Mutations in a nanobody directed at a Roadblock/LAMTOR2 domain protein

The target was a Roadblock/LAMTOR2 domain-containing protein from Ferriphaselus.

Target sequence: MSDLNGVTQRLLKQVSGCMGVGVVEIESGLLISVAHNVSYLDEYFVESAAAAAVDIFRGRTVVTIEKLLSDQRGEQVSNLINEVQISTNSTYIFMAPVPGKPHMLLVMVTARKTNLGMGWVALRGALSEIAPHCP

Starting nanobody, numbered sequentially along the chain: QVQLVESGGGLVQPGGSLRLSCVDSRSLEKYFSINWYRQAPGKERELVAALLSKRRELYADSVKGRFTISRDNAKNTVYLQMRDLKPEDTAVYYCNLNVYSSSGESPWGQGTQVTVSS

Predicted starting complex, target first:
Amino acid sequence: MSDLNGVTQRLLKQVSGCMGVGVVEIESGLLISVAHNVSYLDEYFVESAAAAAVDIFRGRTVVTIEKLLSDQRGEQVSNLINEVQISTNSTYIFMAPVPGKPHMLLVMVTARKTNLGMGWVALRGALSEIAPHCP
Amino acid sequence: QVQLVESGGGLVQPGGSLRLSCVDSRSLEKYFSINWYRQAPGKERELVAALLSKRRELYADSVKGRFTISRDNAKNTVYLQMRDLKPEDTAVYYCNLNVYSSSGESPWGQGTQVTVSS
């Protein structure tokens, strides 16, 4: 049965090295769905990571750049960032808004062993699947 | 462990109202997301309303302004107030309560049928 939780769980299992998948409401920074396989992560960490992901994607720095571009082009620029990929010492992080539901953000965290290209293919497939389940 | 029981469905005329209830045997405070889904025959299950842990209400566009999600922590009950019902609202309605979990599991109840027909 396909639903938000089914998609996050499937993506978690489908991607080799995947550690966690979350769906975050951008305006609030709050989780609507999460699946992870990291036993030592607690609720506080997961909530904080979701809020941080939203800040990276739509935070003040991004809004400032959008304003500068809007002024230069003479037209409104908003929702500038379509995808974010971050590499840390130990992980890859993938983020993209849900098609047709731009207030919802899909976030995936993987180990560095995950192939970046395969990670993006899987994430983009999940974005298509999850879109009708988002409010 | 978690036992969810939906109720309040029924047959109603277009423009009518219903209030669905979802009773949980455990405290609602452990859930970070409280959700109502519906599934019409031959369609995928879709989320119609969500209440995120800090009282953030989210609604599908098709029900905005007509449906209201709420909860009563003393009764461990989640509600979906439906007003101005339309034939396209006909579906089985399910509640789904999410906890933080390494597996991400959130059990489903049996659902309650809502039929909007003249």
């Amino acid at each position: 049965m396909s639903d938000l939780n089914g998609v996050t769980q499937r993506l978690l299992k489908q991607v080799s090295g995947c550690m966690g998948v979350g769906v975050v409401e951008i305006e609030s920074g709050l989780l609507i769905s999460v699946a992870h396989n990291v036993s030592y992560l607690d609720e506080y960490f997961v909530e904080s990571a979701a809020a941080a992901a939203v800040d990276i994607f739509r935070g003040r720095t991004v809004v400032t750049i959008e304003k500068l571009l809007s002024d230069q082009r003479g037209e409104q620029v908003s929702n500038l960032i379509n995808e974010v990929q971050i590499s840390t010492n130990s992980t890859y992080i993938f983020m993209a808004p849900v098609p047709g539901k731009p207030h919802m953000l899909l976030v995936m965290v993987t180990a560095r062993k995950t192939n970046l290209g395969m990670g993006w293919v899987a994430l983009r497939g999940a974005l298509s699947e999850i879109a009708p389940h988002c409010p | 462990q978690v036992q969810l029981v939906e109720s309040g469905g029924g047959l109603v005329q277009p423009g009518g109202s219903l209030r669905l209830s979802c009773v949980d045997s455990r405290s609602l405070e452990k859930y970070f997301s409280i959700n109502w889904y519906r599934q019409a025959p031959g369609k995928e299950r879709e989320l119609v309303a969500a209440l995120l842990s800090k009282r953030r209400e989210l609604y599908a566009d098709s029900v905005k302004g007509r449906f209201t999600i709420s909860r009563d922590n003393a009764k461990n009950t989640v509600y979906l107030q439906m007003r101005d019902l339309k034939p396209e609202d006909t579906a089985v309605y399910y509640c789904n309560l999410n906890v933080y979990s390494s597996s991400g599991e959130s059990p489903w109840g049996q659902g309650t049928q809502v039929t909007v027909s003249s």

Every structure and binding effect described here was computed rather than measured.

The first variant combined L52W in CDR2 with G104T in CDR3, and the predicted effect was strongly negative. In the starting nanobody, which remained the template, L52 lay against the target strand at L30, L31 and I32, while G104 only grazed the target. The variant could not be placed reliably. Tryptophan may have been too bulky for the strand, but its effect could not be separated from that of the threonine.

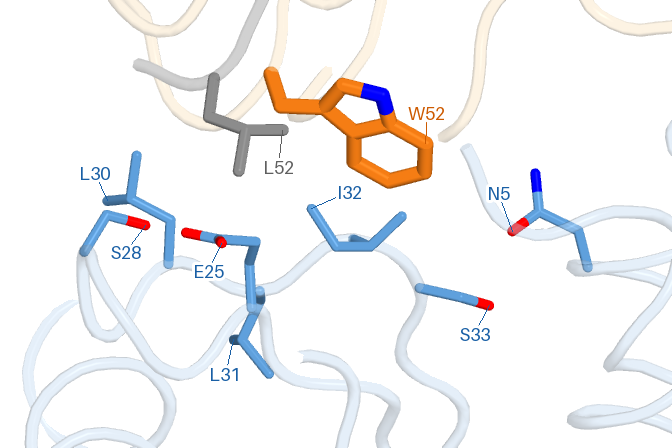
L52W near target L30, L31 and I32, with the old side chain in gray, the new one in orange and target residues in blue. Dashes in these pictures mark polar contacts in a single prediction; some don't hold up in repeat predictions, and the text doesn't count them.

S33T in CDR1, together with S106G in CDR3, had a negative predicted effect. The threonine exchanged the serine's packing against target I32 for a hydrogen bond to the backbone of L31, and the glycine gave up a marginal contact with target N5. Elsewhere, nanobody R45 lost its backbone hydrogen bond to target H133, and nanobody E105 came close to target D3, where like charges may have repelled. Neither mutation was kept.

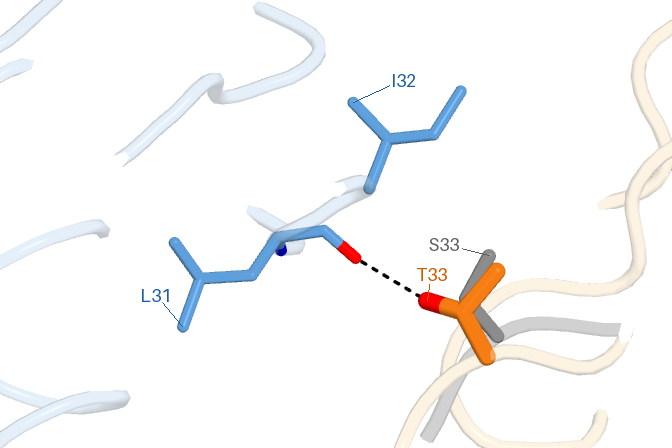
S33T beside target L31 and I32.

For the CDR2 pair S53R and K54R, the predicted effect was positive. S53 had scarcely reached target L30, whereas the arginine packed against L30 and E47 and formed a salt bridge with E43. A long, positively charged side chain plausibly suited this acidic helix. At position 54, the arginine had less contact with L30 than the lysine it replaced. Both mutations entered the template.

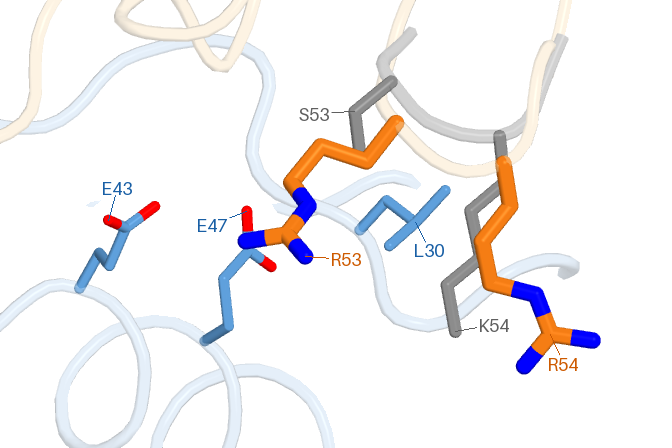
S53R and K54R with target L30, E43 and E47.

R53Y was then paired with S101D in CDR3, with a strongly negative predicted effect. No dependable model of the complex emerged. Tyrosine could not reproduce the arginine's salt bridge to target E43, and aspartate put a negative charge where serine had only brushed target H36. Either could have been responsible, and the template stayed as it was.

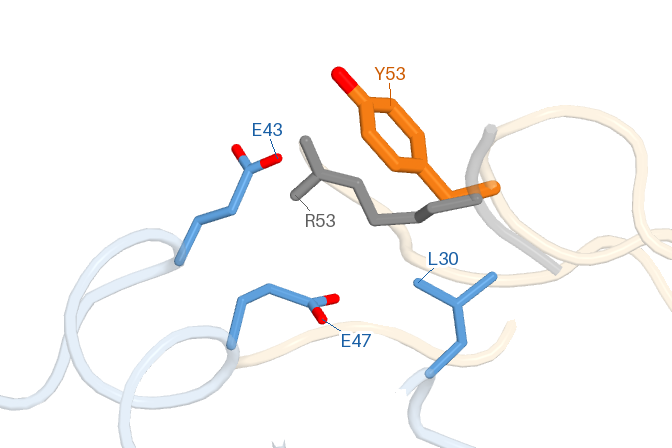
R53Y with target L30, E43 and E47.

The CDR2 mutations A50Y and R55D gave a positive predicted effect. Alanine had touched only target I32. Tyrosine kept that contact, extended to P135 and hydrogen-bonded to the backbone of H133, while nanobody Y37 gained its own hydrogen bond to H133. These gains apparently outweighed the hydrogen bonds lost from nanobody N96 to target N5 and from N98 to the backbone of target I32. Position 55 made no lasting contact as either residue, so tyrosine was the likelier contributor. Both mutations were carried forward.

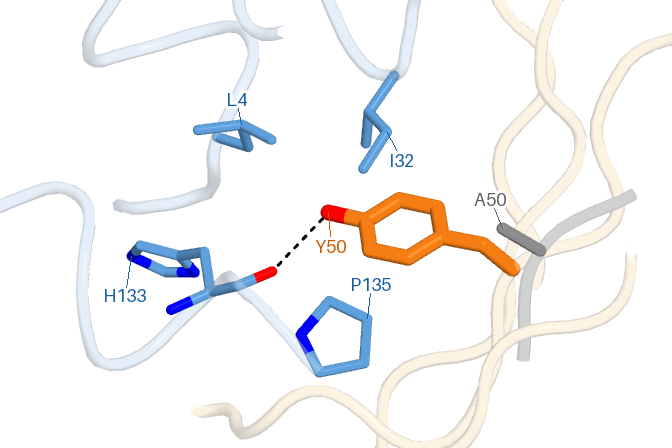
A50Y among target L4, I32, H133 and P135.

With Y50W and L52Y, the predicted effect was strongly negative, and the pair was discarded. The nanobody no longer had a well-defined position on the target. Both original residues had rested on target I32, so enlarging them together may have crowded the strand. Tryptophan also lacked the hydroxyl that tyrosine could offer to the backbone of target H133.

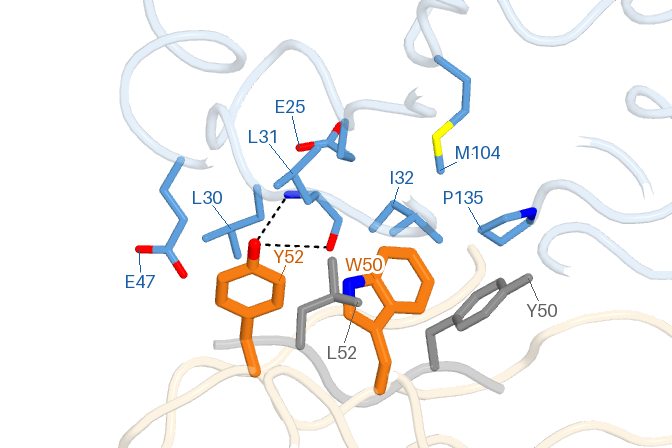
Y50W and L52Y with target L30, I32, P135 and neighboring residues.

R53W, made alone, had a strongly negative predicted effect. In the template, R53 packed against target L30, and its salt bridge now ran to E47. With tryptophan, the complex could not be modelled with confidence. As with tyrosine at this position, a rigid, uncharged ring seemed a poor substitute for a flexible cation next to the glutamates. Arginine was retained.

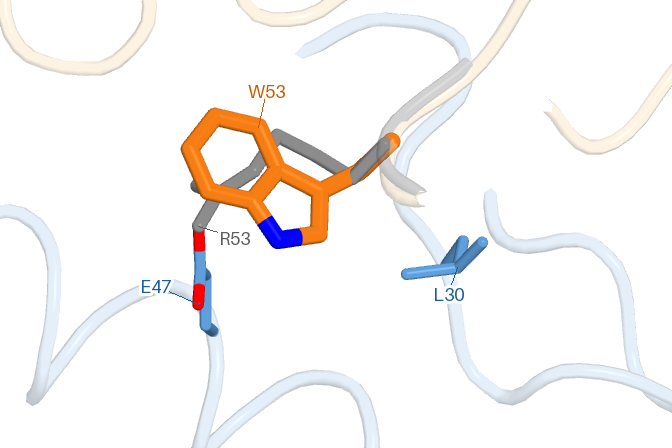
R53W near target L30 and E47, with the variant laid onto the template's pose.

A variant carrying S33I and the CDR3 mutation V99S showed a positive predicted effect. The serine at nanobody position 33 had by then been hydrogen-bonding to the backbone of target I32. Isoleucine instead packed along target L31, I32 and S33, a largely nonpolar stretch that probably suited it. Its neighbor F32 moved off the strand toward target E43, nanobody R54 gained a salt bridge with target E47, and nanobody Y100 made a backbone hydrogen bond to target H36. The new S99 only skimmed target V34. This variant became the template.

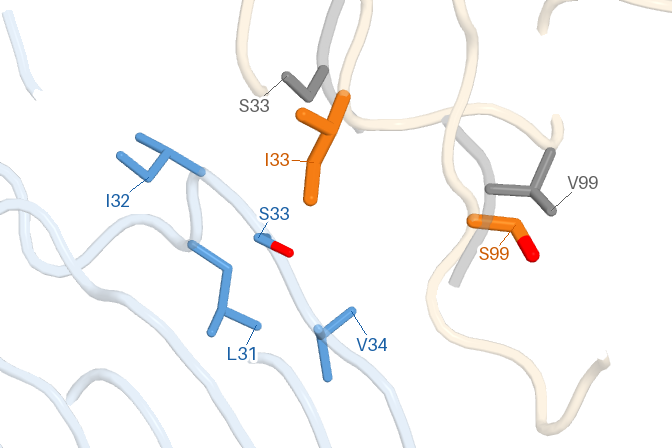
S33I and V99S along target L31, I32, S33 and V34.

The reversions I33S and R53S were tested together, and their predicted effect was strongly negative. Serine 33 of the nanobody regained its hydrogen bond to the backbone of target I32, and F32 returned to the strand, but the isoleucine's packing was gone. S53 still touched target L30, yet neither it nor R54 formed a salt bridge with E47. Losses of both packing and charge pairing probably contributed, and the template was unchanged.

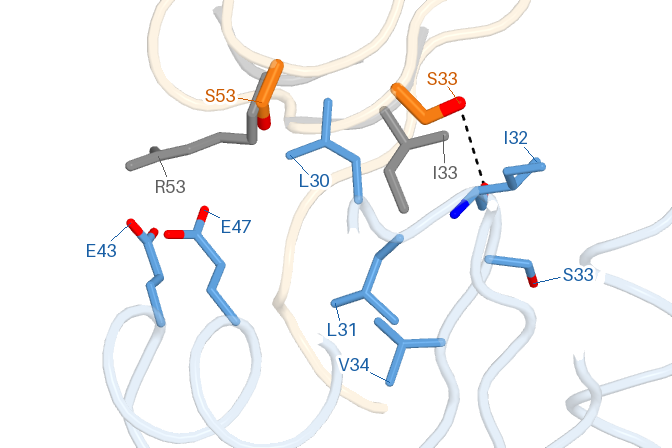
I33S and R53S with the target strand from L30 to V34 and the glutamates E43 and E47.

The single CDR3 mutation E105P had a positive predicted effect and was adopted. Glutamate had made only glancing contact with target Q9, whereas proline packed against both N5 and Q9 on the target's first helix. Proline may also have stiffened the loop, and it removed a negative charge from the neighborhood of target D3.

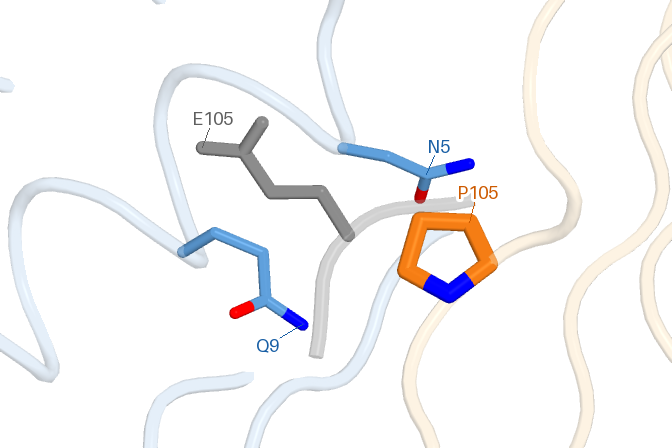
E105P beside target N5 and Q9, with the old nanobody laid onto the new pose.

Combining the reversions Y50A and P105E produced a strongly negative predicted effect. Alanine retained the contact with target I32 but lost P135 and the hydrogen bond to the H133 backbone, and nanobody Y37 also let go of H133. Glutamate touched target Q9 but not N5. Separate parts of the interface were thus thinned at once, and the template kept Y50 and P105.

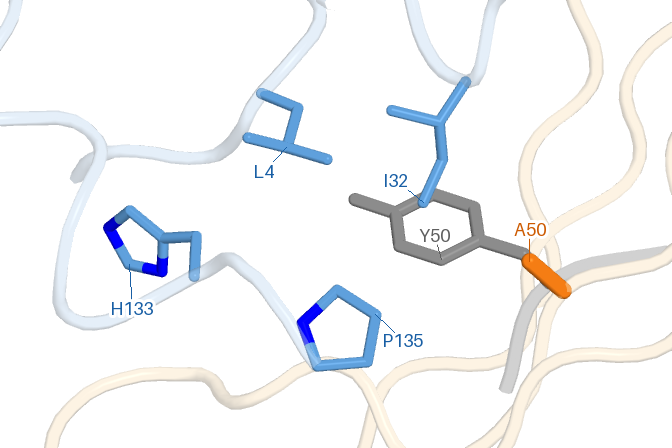
Y50A with target L4, I32, H133 and P135.

For S99W with G104N, both in CDR3, the predicted effect was strongly negative. Serine and glycine had made faint contact with target V34 and Q9, respectively, and neither larger replacement found a steady partner. Nanobody P105 lost its packing on target N5, and R54 lost its salt bridge to target E47. These indirect losses suggested a distorted loop, perhaps because it needed small residues here. The variant was set aside.

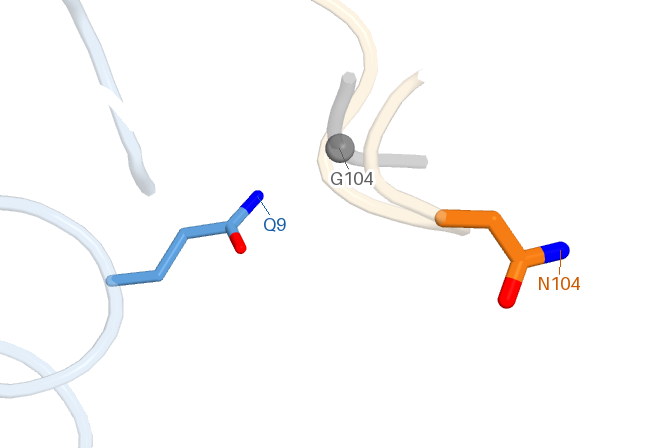
G104N near target Q9.

I33S was next combined with L52M, giving a strongly negative predicted effect. Methionine touched target L30 and I32 just as leucine had, but serine hardly reached I32. As in the earlier I33S variant, nanobody F32 moved back to the strand and the salt bridge from R54 to target E47 disappeared. The hydrogen bond from nanobody N96 to target N5 was also lost. The recurring pattern pointed to the missing isoleucine, without clearing methionine, and neither mutation was kept.

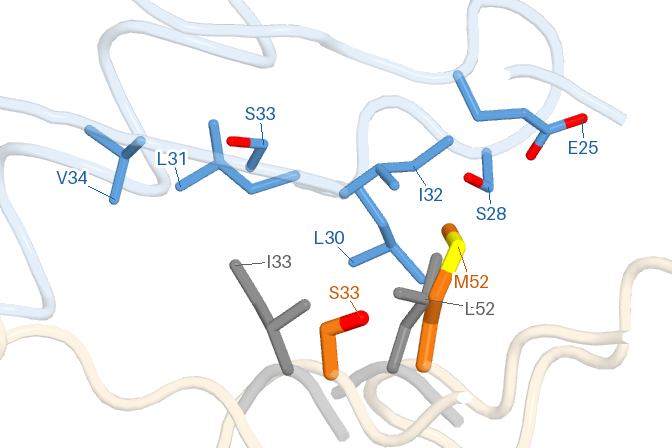
L52M and I33S along the target strand from L30 to V34.

On its own, L52F had a strongly negative predicted effect. Phenylalanine still packed against target L30 and I32, but nanobody I33 lost target L31, and Y37 lost its hydrogen bonds to target H133 and the L4 backbone. A new contact between nanobody Y100 and target V34 evidently did not compensate. The ring may have shifted the nanobody on the strand, a reading consistent with the tryptophan and tyrosine variants at this position. Leucine stayed.

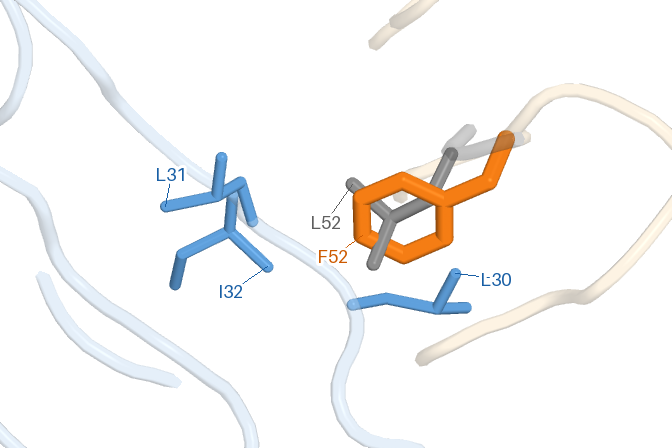
L52F against target L30, L31 and I32.

The predicted effect of Y50M with L58F, both in CDR2, was negative. Methionine preserved the packing on target I32 and P135 but made no hydrogen bond to the H133 backbone, and nanobody Y37 again lost its hold on H133. Phenylalanine added target M104 to the leucine's contacts with E25 and P135. The extra nonpolar contact apparently did not make up for the polar losses, and the template was retained.

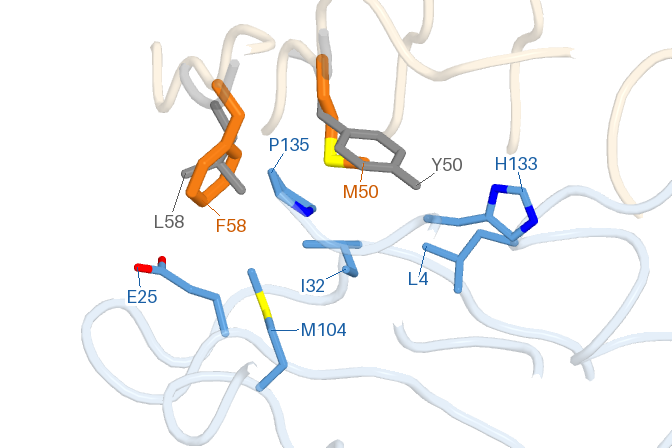
L58F and Y50M with target E25, I32, M104, H133 and P135.

Y50R alone gave a strongly negative predicted effect and was not adopted. No trustworthy placement of the nanobody was found. Tyrosine had lain against target I32 and P135, and a charged group was probably hard to accommodate between these nonpolar residues, even though arginine can donate hydrogen bonds.

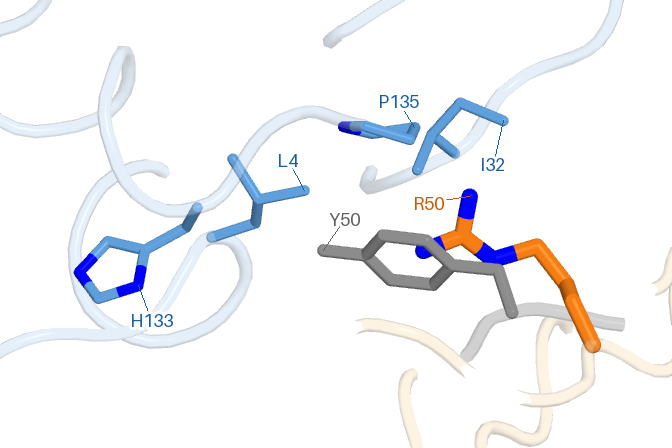
Y50R among target L4, I32, H133 and P135.

When Y50N was paired with Y59F in CDR2, the predicted effect was strongly negative. Asparagine lost target I32 and the H133 backbone and only grazed P135, while nanobody Y37 lost its hydrogen bond to H133. Position 59 had the same marginal contact with P135 before and after. The likelier cause was therefore the asparagine, which was polar but seemingly too short for the site. The template was left unchanged.

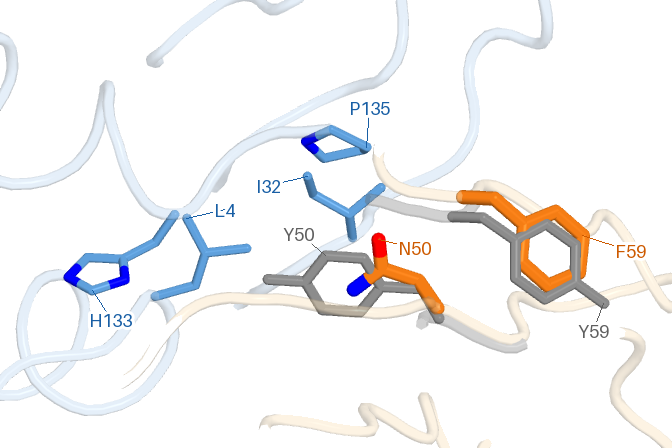
Y50N and Y59F, with target L4, I32, H133 and P135.

The best design was the template that followed E105P, carrying S33I, A50Y, S53R, K54R, R55D, V99S and E105P. Its interface was modelled with confidence, and it was predicted to be far better than the starting nanobody.

Final sequence: QVQLVESGGGLVQPGGSLRLSCVDSRSLEKYFIINWYRQAPGKERELVAYLLRRDRELYADSVKGRFTISRDNAKNTVYLQMRDLKPEDTAVYYCNLNSYSSSGPSPWGQGTQVTVSS

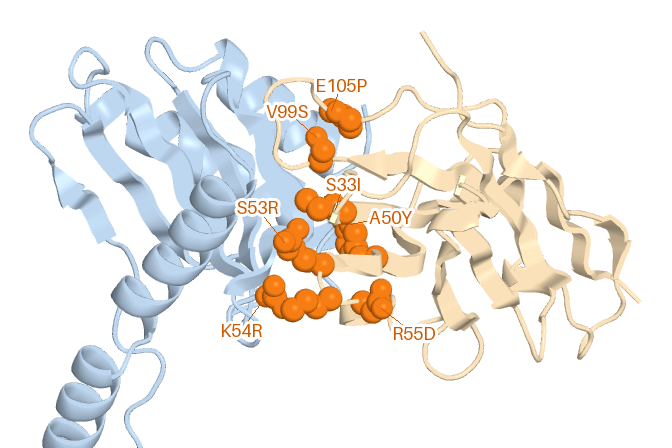
The whole final complex, with the target in pale blue, the nanobody in pale orange and the side chains that differ from the start as orange spheres.

For this target, the predictions favored aliphatic side chains along the L30 to I32 strand, with isoleucine at nanobody position 33 and leucine at 52. At position 50 they favored tyrosine, which bridged target I32 and P135, bonded to the H133 backbone and appeared to help nanobody Y37 engage H133. Positive charge suited the acidic patches, where nanobody R53 and R54 paired with target E47, and R56 with E25 and E27. Proline at 105 was favored against target N5 and Q9. The modelled interface also drew on nanobody residues never mutated, notably Y100 against the E43 to E47 helix and N96 and N98 at target N5.

The predictions argued against aromatic rings at 52 and 53 and against arginine at 50. They also disfavored the other replacements of Y50, a return to serine at 33, and larger residues at 104 or tryptophan at 99, although these were tested only alongside other mutations.